The surface this binder covers on its target, a phosphoesterase, combines a patch rich in proline and tryptophan with a more polar stretch of histidines and basic side chains. The binder, a 75-residue minibinder, sets two helices against the first and a long acidic loop along the second.

Target sequence: MAEQPPLILTLQLDEPAFAYFNALRQAHFPANINYLDAHLTLFHHLPNTPAVSGLLEEVAVRQSIISLEVSAVIKLGRGVAYKMQSPALTALQEYLKQQWQPWLTPQNRQGFRPHITIQNKVEVETANQLYEELAAAFSPFTAKGVGLSLWEYRGGPWHKVRDYNFRNI

Starting binder: QEEEIDFSNLTEEELLAILEMFYSEFLEMLEAFSSGGGGFWPFDGDDDEFTEEEFKAYAKEYVRMFRQLMRLLFQ

A model of the two together, with the target as the first chain:
Amino acid sequence: MAEQPPLILTLQLDEPAFAYFNALRQAHFPANINYLDAHLTLFHHLPNTPAVSGLLEEVAVRQSIISLEVSAVIKLGRGVAYKMQSPALTALQEYLKQQWQPWLTPQNRQGFRPHITIQNKVEVETANQLYEELAAAFSPFTAKGVGLSLWEYRGGPWHKVRDYNFRNI
Amino acid sequence: QEEEIDFSNLTEEELLAILEMFYSEFLEMLEAFSSGGGGFWPFDGDDDEFTEEEFKAYAKEYVRMFRQLMRLLFQ
Repeated sequence: MAEQPPLILTLQLDEPAFAYFNALRQAHFPANINYLDAHLTLFHHLPNTPAVSGLLEEVAVRQSIISLEVSAVIKLGRGVAYKMQSPALTALQEYLKQQWQPWLTPQNRQGFRPHITIQNKVEVETANQLYEELAAAFSPFTAKGVGLSLWEYRGGPWHKVRDYNFRNI
Repeated sequence: QEEEIDFSNLTEEELLAILEMFYSEFLEMLEAFSSGGGGFWPFDGDDDEFTEEEFKAYAKEYVRMFRQLMRLLFQ
């Protein structure tokens, strides 16, 4: 049987929020290694099986649009990210974690800290400067999760497998 | 008390598949840690960094799960 690449699961953002974060990522992530658009990862390393995609389809058709509070700019060691807070997103992530429990790798069992990275792999002082600029101008705002995106990890750019739309009101 | 992962409903073939997946991830993490000081989580498109302390926490979790899987496979 053909070997299947592992899967990554991300939250699909509303279009204005995606545009905002992706413009920042395009401006600040080093261009020569920026293989991805801005994203919010739920699970990094899932088995590539029909059980994963089947559960996502089932869950997504029942999930309402998720409200996210973009609550802070955070400093990574060599980059900058935005922190999210959302009880609904945390509940969804915990539910999926329970359903997939024996299949979750140690990487996926680290604590869930939802965030969107806009810069990484720069020098520390470059990251410090951007962090100070963005944090000084920052006020919390709301974004929405509108679905889930499933990707194959192939060592570089991710390859989209499928989107799953959340339920409209 | 530490919470154990419930592997009890899995076949031997599924346990071996999980073991292989966890081991493959561990090798990627080890390579990332040893290649130059600060490391990046290998299955996240290089977006997140891990510290030495986070690597140690990861490795402890890996060892705990690995030992549990081996016990079940050879019981």

Every structure and every change in binding here comes from prediction, not measurement. Each round makes replacements in the parent, the best design so far. In the questions, the residues being replaced are the binder's, and those they touch are the target's.

### Round 1

Q: Phe43 rests against Pro6, His44, His45 and Tyr153; Asp44 hydrogen-bonds to Thr41 and His44. What do F43H and D44Y do to affinity?

A: They lower predicted affinity, so the parent stays. The new histidine bonds to target Gln107, while the tyrosine takes over much of the phenylalanine's site. That exchange may not repay the aspartate's lost bonds.

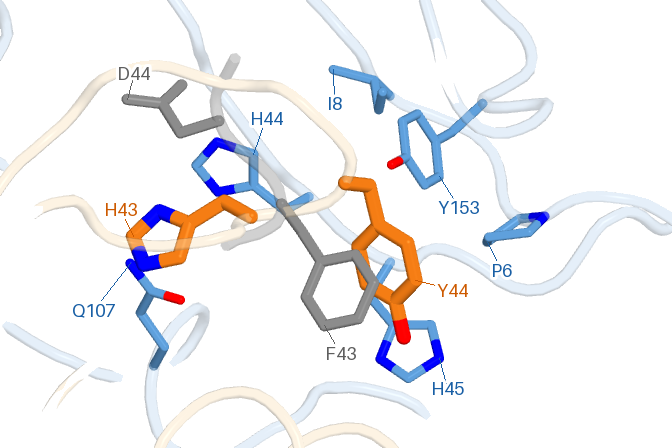
F43H and D44Y near target His44, His45 and Tyr153, with old side chains gray, new ones orange and target residues blue. These views use one predicted model apiece and draw its polar contacts as dashes; the text goes by what most predictions agree on, which may be fewer bonds.

### Round 2

Q: Phe43 sits as before, and Glu49 bonds to the backbone of Gly77 and Arg78. What is the effect of F43H with E49Y?

A: Negative, by prediction. The histidine keeps the phenylalanine's neighbours and bonds to target His45, but the tyrosine only grazes Gly77. Losing the carboxylate's backbone bonds is a plausible cost.

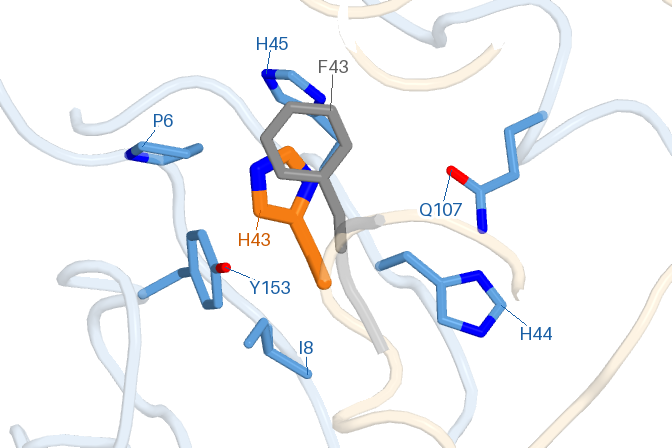
F43H beside target Pro6, His44, His45 and Tyr153.

### Round 3

Q: Asp47 forms a salt bridge with Arg25 and bonds to His39, while Phe43 lies against His44 and His45. True or false: F43G with D47E would boost affinity.

A: False; predicted affinity goes down. Glycine offers no ring for packing, and the glutamate keeps only a backbone bond to target Asn120. Either loss could matter.

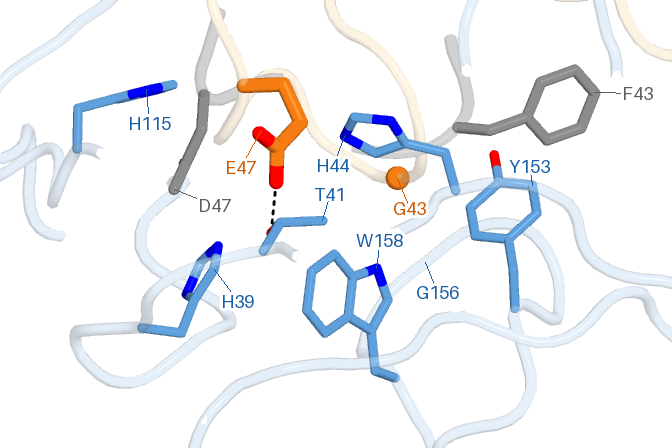
F43G and D47E near target His39, His44 and Tyr153.

### Round 4

Q: Phe22, in the first helix, contacts Leu104, Thr105 and Pro106; Glu49 holds the Gly77–Arg78 backbone. Would you expect F22Y with E49L to help?

A: No, they should hinder engagement severely, and no reliable complex emerges. Leucine cannot make the glutamate's bonds, and a hydroxyl may suit the packed site poorly, but there are no contacts to confirm either idea.

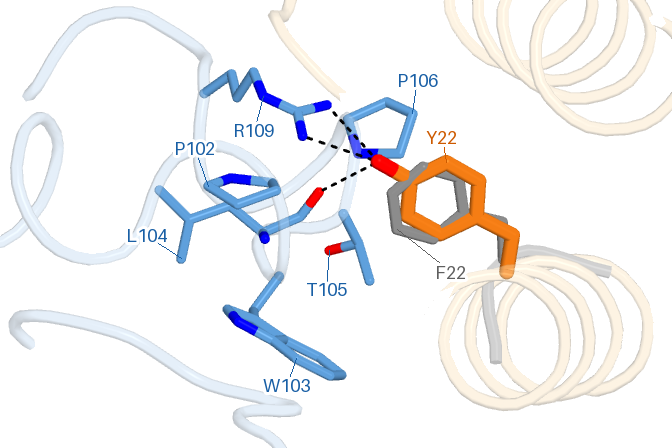
The F22Y site by target Leu104, Thr105 and Pro106.

### Round 5

Q: Gly39, in the loop, has no lasting contact; Glu61, in the second helix, leans on Pro106. Do G39R and E61D weaken or strengthen the grip?

A: They strengthen the predicted grip, and this design becomes the parent. The arginine finds no stable partner and the aspartate only brushes target Pro106 and Gln110. Binder Met21 gains Leu46, but the contacts do not really explain the improvement.

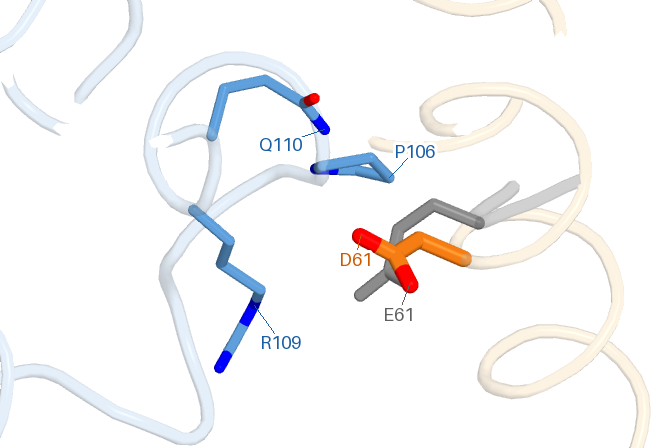
E61D beside target Pro106 and Gln110.

### Round 6

Q: Leu10 touches Pro102, and Asp48 lies against His115. What do L10F and D48A do to affinity?

A: Predicted affinity falls sharply, with no dependable pose. The larger ring may crowd the proline, or the loop may miss its aspartate.

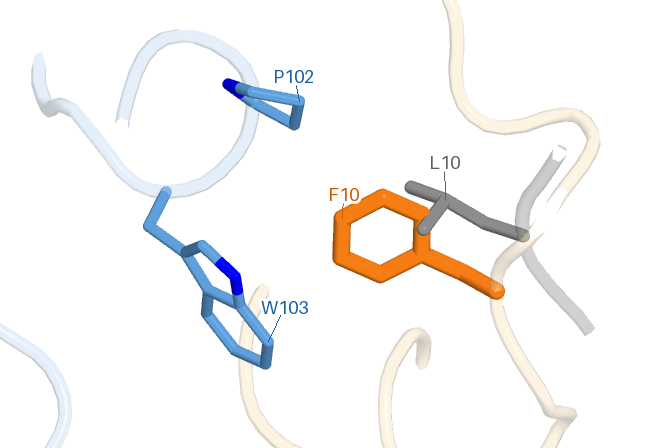
The L10F site near target Pro102 and Trp103.

### Round 7

Q: Met21, in the first helix, contacts His45, Leu46, Pro47 and Thr105; Asp47 pairs with Arg25 and His39. What is the effect of M21F with D47E?

A: Positive, by prediction, and both are carried forward. The pose shifts: the phenylalanine sits on target Leu46, Pro47 and Thr105, the glutamate bonds to His44 and His115, and binder Ala17 and Phe22 gain Trp103. A rigid ring probably suits this largely nonpolar patch, though the replacements share the credit.

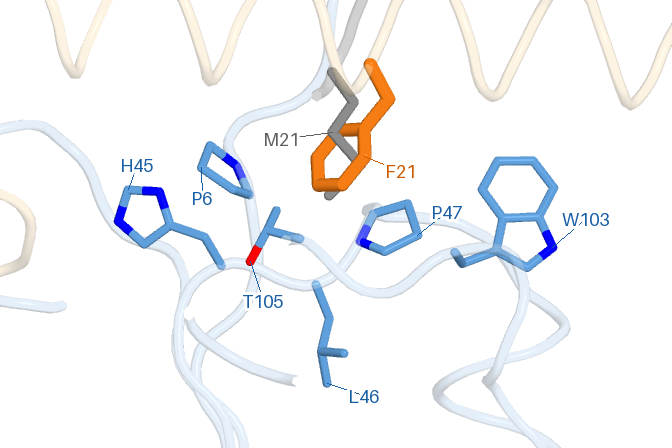
M21F against target Leu46, Pro47 and Thr105.

### Round 8

Q: Ile5, near the binder's N-terminus, touches Arg109, and Asp44 now rests on Trp158. True or false: I5W with D44W would boost affinity.

A: False; predicted affinity stays about level, and neither is kept. Binder Trp5 adds Pro102, Pro106 and a bond to the Leu104 backbone, while Trp44 turns to Gln107. Hydrogen bonds lost by binder Asp48 and Tyr62 may offset the gains.

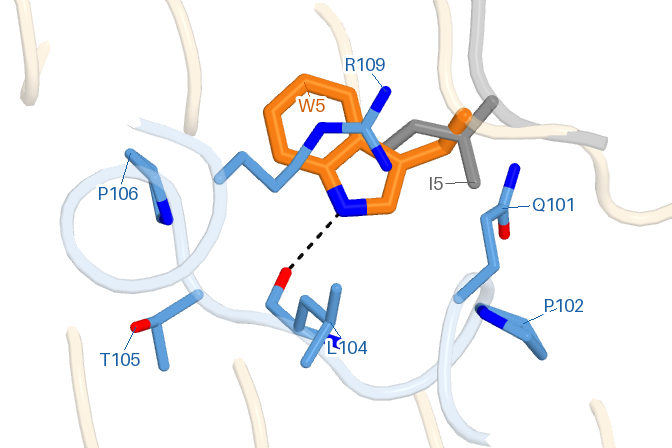
I5W among target Pro102, Leu104, Pro106 and Arg109.

### Round 9

Q: Arg39 now lies against the like-charged Arg78; Tyr62, in the second helix, contacts Pro106 and bonds to Gln107. Would you expect R39Y with Y62L to help?

A: No, predicted engagement is far poorer, and the binder has no trustworthy placement. Removing a possible charge repulsion does not rescue a pair that also gives up a ring against proline.

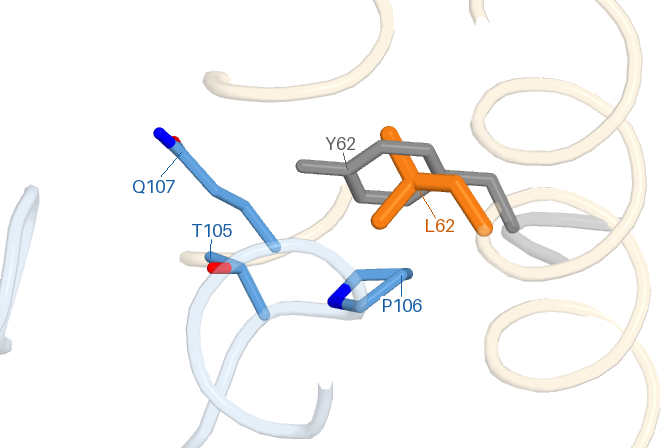
The Y62L site by target Pro106 and Gln107.

### Round 10

Q: Glu28 skims His45 and Tyr153, and Met29 skims Gln107. Do E28D and M29Y weaken or strengthen the grip?

A: Neither; the predicted grip is essentially unchanged, and the parent stays. The aspartate makes no consistent contact and the tyrosine still only grazes target Gln107, so this end of the first helix seems peripheral.

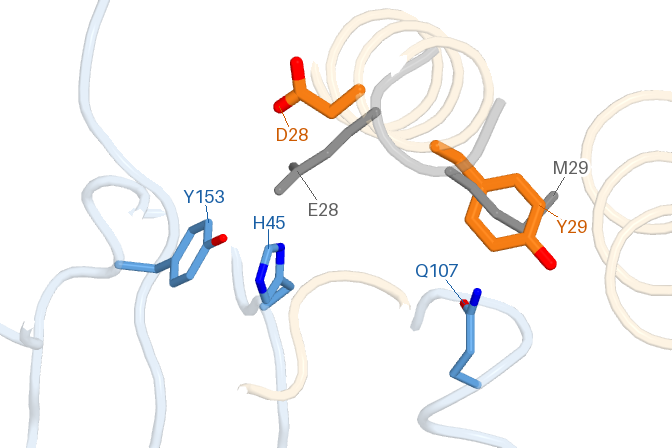
E28D and M29Y near target His45, Gln107 and Tyr153.

### Round 11

Q: Ile18, in the first helix, nestles against Pro102 and Trp103; Gly45, in the loop, just reaches Phe29, Asn120 and Lys121. What do I18W and G45R do to affinity?

A: They greatly lower predicted affinity, leaving no credible pose. Tryptophan may be too bulky for the isoleucine's place, and arginine would bring positive charge toward target Lys121.

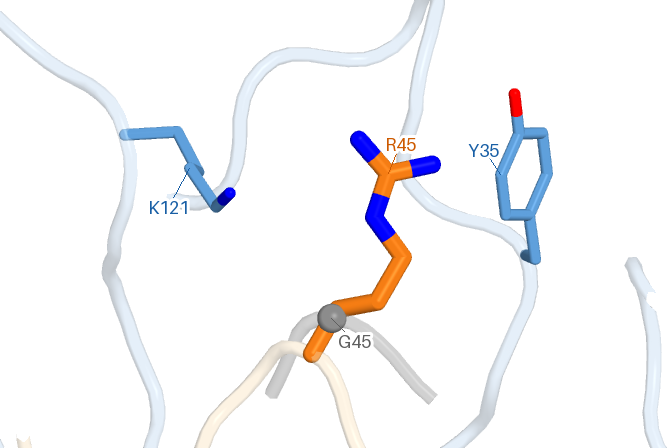
The G45R site near target Tyr35 and Lys121.

### Round 12

Q: Arg39 adjoins Arg78, while Asp48 now touches Leu76 and bonds to the Gly77 backbone. What is the effect of R39F with D48N?

A: Strongly negative, by prediction. The phenylalanine finds no regular partner, and the asparagine loses the backbone bond, merely brushing target Lys121. The acid may anchor the loop, although both rounds that put a ring at binder position 39 also fare badly.

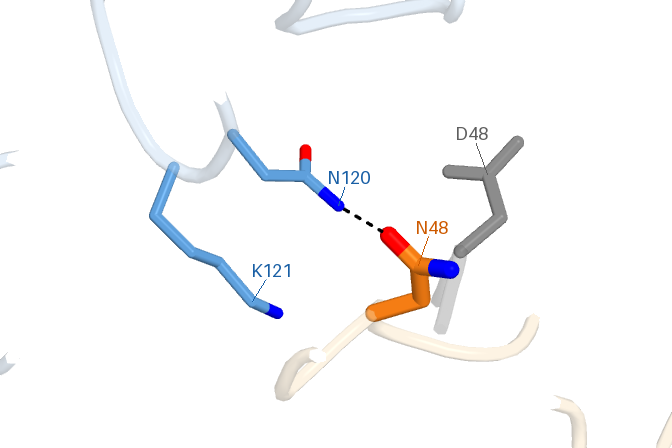
D48N near target Asn120 and Lys121.

### Round 13

Q: Trp41 lies on Lys121; Glu47 bonds to His44 and His115. True or false: W41Y with E47D would boost affinity.

A: False; predicted affinity holds roughly steady, and neither is kept. The tyrosine preserves the contact with target Lys121, while the aspartate retains only the backbone bond to Asn120. The histidine bonds therefore look dispensable, hinting that M21F matters more in round 7.

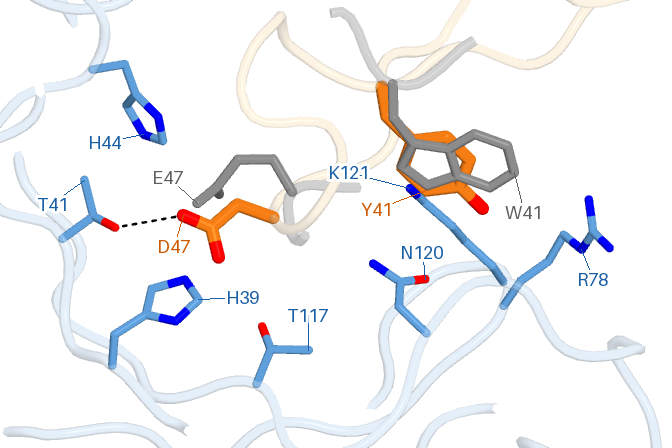
W41Y and E47D near target His44, Asn120 and Lys121.

### Round 14

Q: Ile18 contacts Pro102 and Trp103, and Phe21 covers Leu46, Pro47 and Thr105. Would you expect I18V with F21T to help?

A: No, they should hinder engagement greatly. The valine loses target Pro102, the threonine trades Thr105 for His45, and binder Ala17 leaves Trp103. Two smaller side chains probably underfill the helix's contact face.

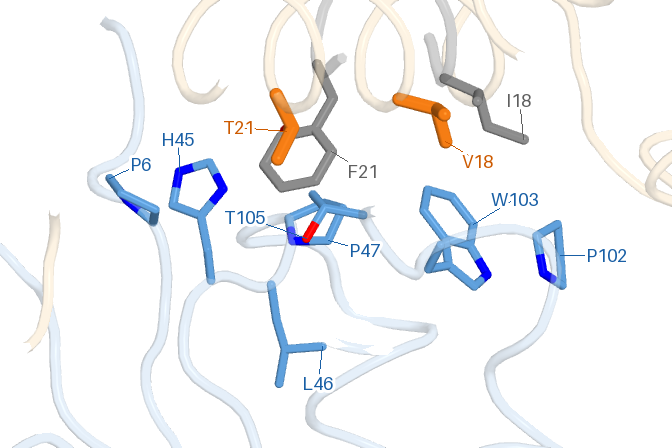
I18V and F21T by target Pro47, Pro102 and Trp103.

### Round 15

Q: Phe21 rests on Leu46, Pro47 and Thr105, and Trp41 on Lys121. Do F21M and W41Y weaken or strengthen the grip?

A: They markedly weaken the predicted grip. The methionine touches target His45, Pro47 and Trp103, the tyrosine touches Asn120 and Lys121, and binder Asp46 loses its salt bridge to Arg25. Since W41Y appears tolerated in round 13, the missing ring at position 21 is the likelier cause.

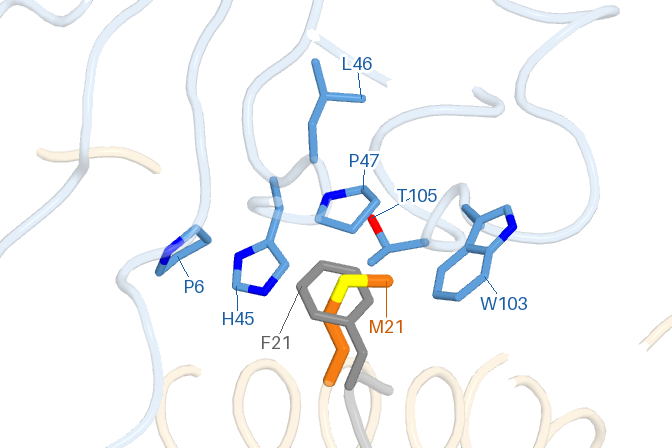
F21M among target His45, Pro47 and Trp103.

### Round 16

Q: Glu25, in the first helix, bonds to His45 and touches Thr105; Phe43 now contacts His44 and Gln107. What do E25F and F43N do to affinity?

A: They lower predicted affinity. The new phenylalanine keeps both neighbours but cannot hydrogen-bond, while the asparagine bonds to target His45 and the His44 backbone. These polar links apparently fail to make up for the lost acid and loop ring.

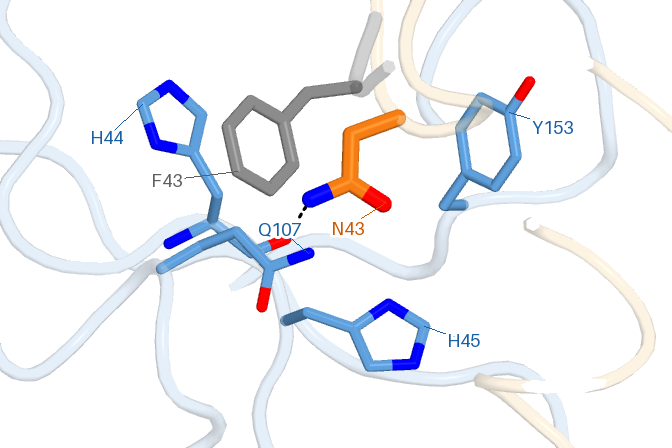
F43N beside target His44 and His45.

### Round 17

Q: Phe22 contacts Trp103, Leu104 and Thr105; Tyr62 meets Pro106 and bonds to Gln107. What is the effect of F22M with Y62M?

A: Negative, by prediction. Both methionines keep the packing partners, but the bond to target Gln107 goes. That bond also disappears in rounds 8 and 13 without a net cost, so losing the flat rings may matter more.

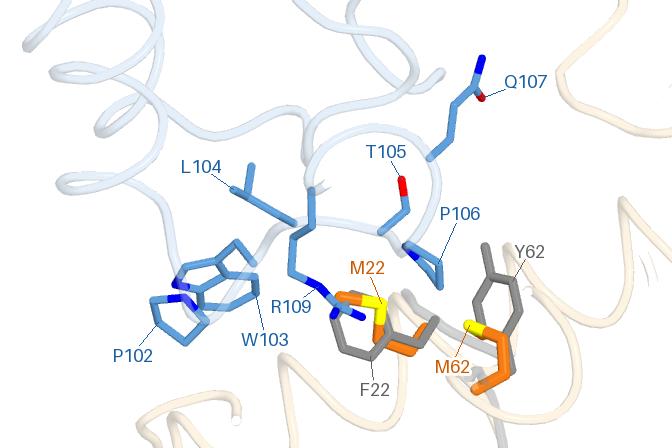
F22M and Y62M along target Trp103 to Gln107.

### Round 18

Q: Ile5 touches Arg109, and Gly45 lightly meets Phe29, Asn120 and Lys121. True or false: I5P with G45L would boost affinity.

A: True, predicted affinity goes up, and both are kept. The proline retains target Arg109, while the leucine settles against Ile33, Tyr35 and Lys121 and bonds through its backbone to Asn120. Filling this hydrophobic spot is the likelier benefit, though neither replacement is tested alone.

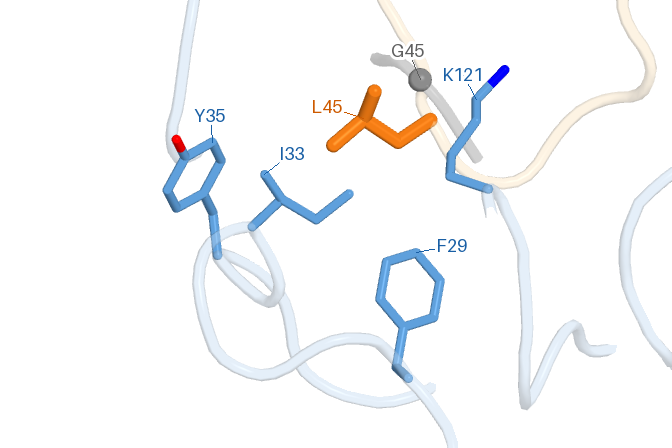
G45L among target Ile33, Tyr35 and Lys121.

### What the target wants

The best design comes from round 18 and carries I5P, M21F, G39R, G45L, D47E and E61D. It is predicted to bind far better than the starting binder, with a confidently modelled interface.

Final binder: QEEEPDFSNLTEEELLAILEFFYSEFLEMLEAFSSGGGRFWPFDLDEDEFTEEEFKAYAKDYVRMFRQLMRLLFQ

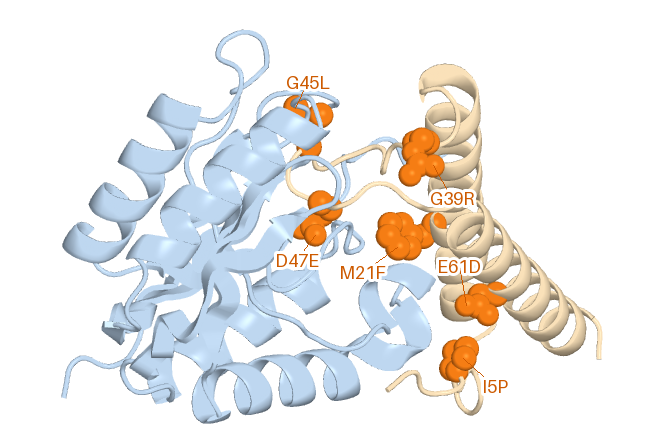
The whole final complex, with the target pale blue, the binder pale orange and side chains that differ from the start as orange spheres.

Because replacements come in pairs, each preference is an inference. On the binder's helices, the predictions favor well-fitted nonpolar side chains: Ile18 against target Pro102 and Trp103, Phe21 over Leu46 and Pro47, Phe22 by Trp103 and Leu104, and Tyr62 on Pro106. Beside them, binder Glu25 supplies a hydrogen bond to His45.

In the loop, they favor Phe43 by target His45 and Tyr153, and Leu45 against Ile33 and Tyr35. Acids suit the polar stretch: binder Asp46 at Arg25 and His39, either acid at position 47, Asp48 at the Gly77 backbone and Glu49 at Lys121.

The predictions argue against resizing binder Ile18, giving up the rings at 21, 22, 43 and 62, neutralizing 48 or 49, and placing an aromatic residue at 39 or an arginine at 45.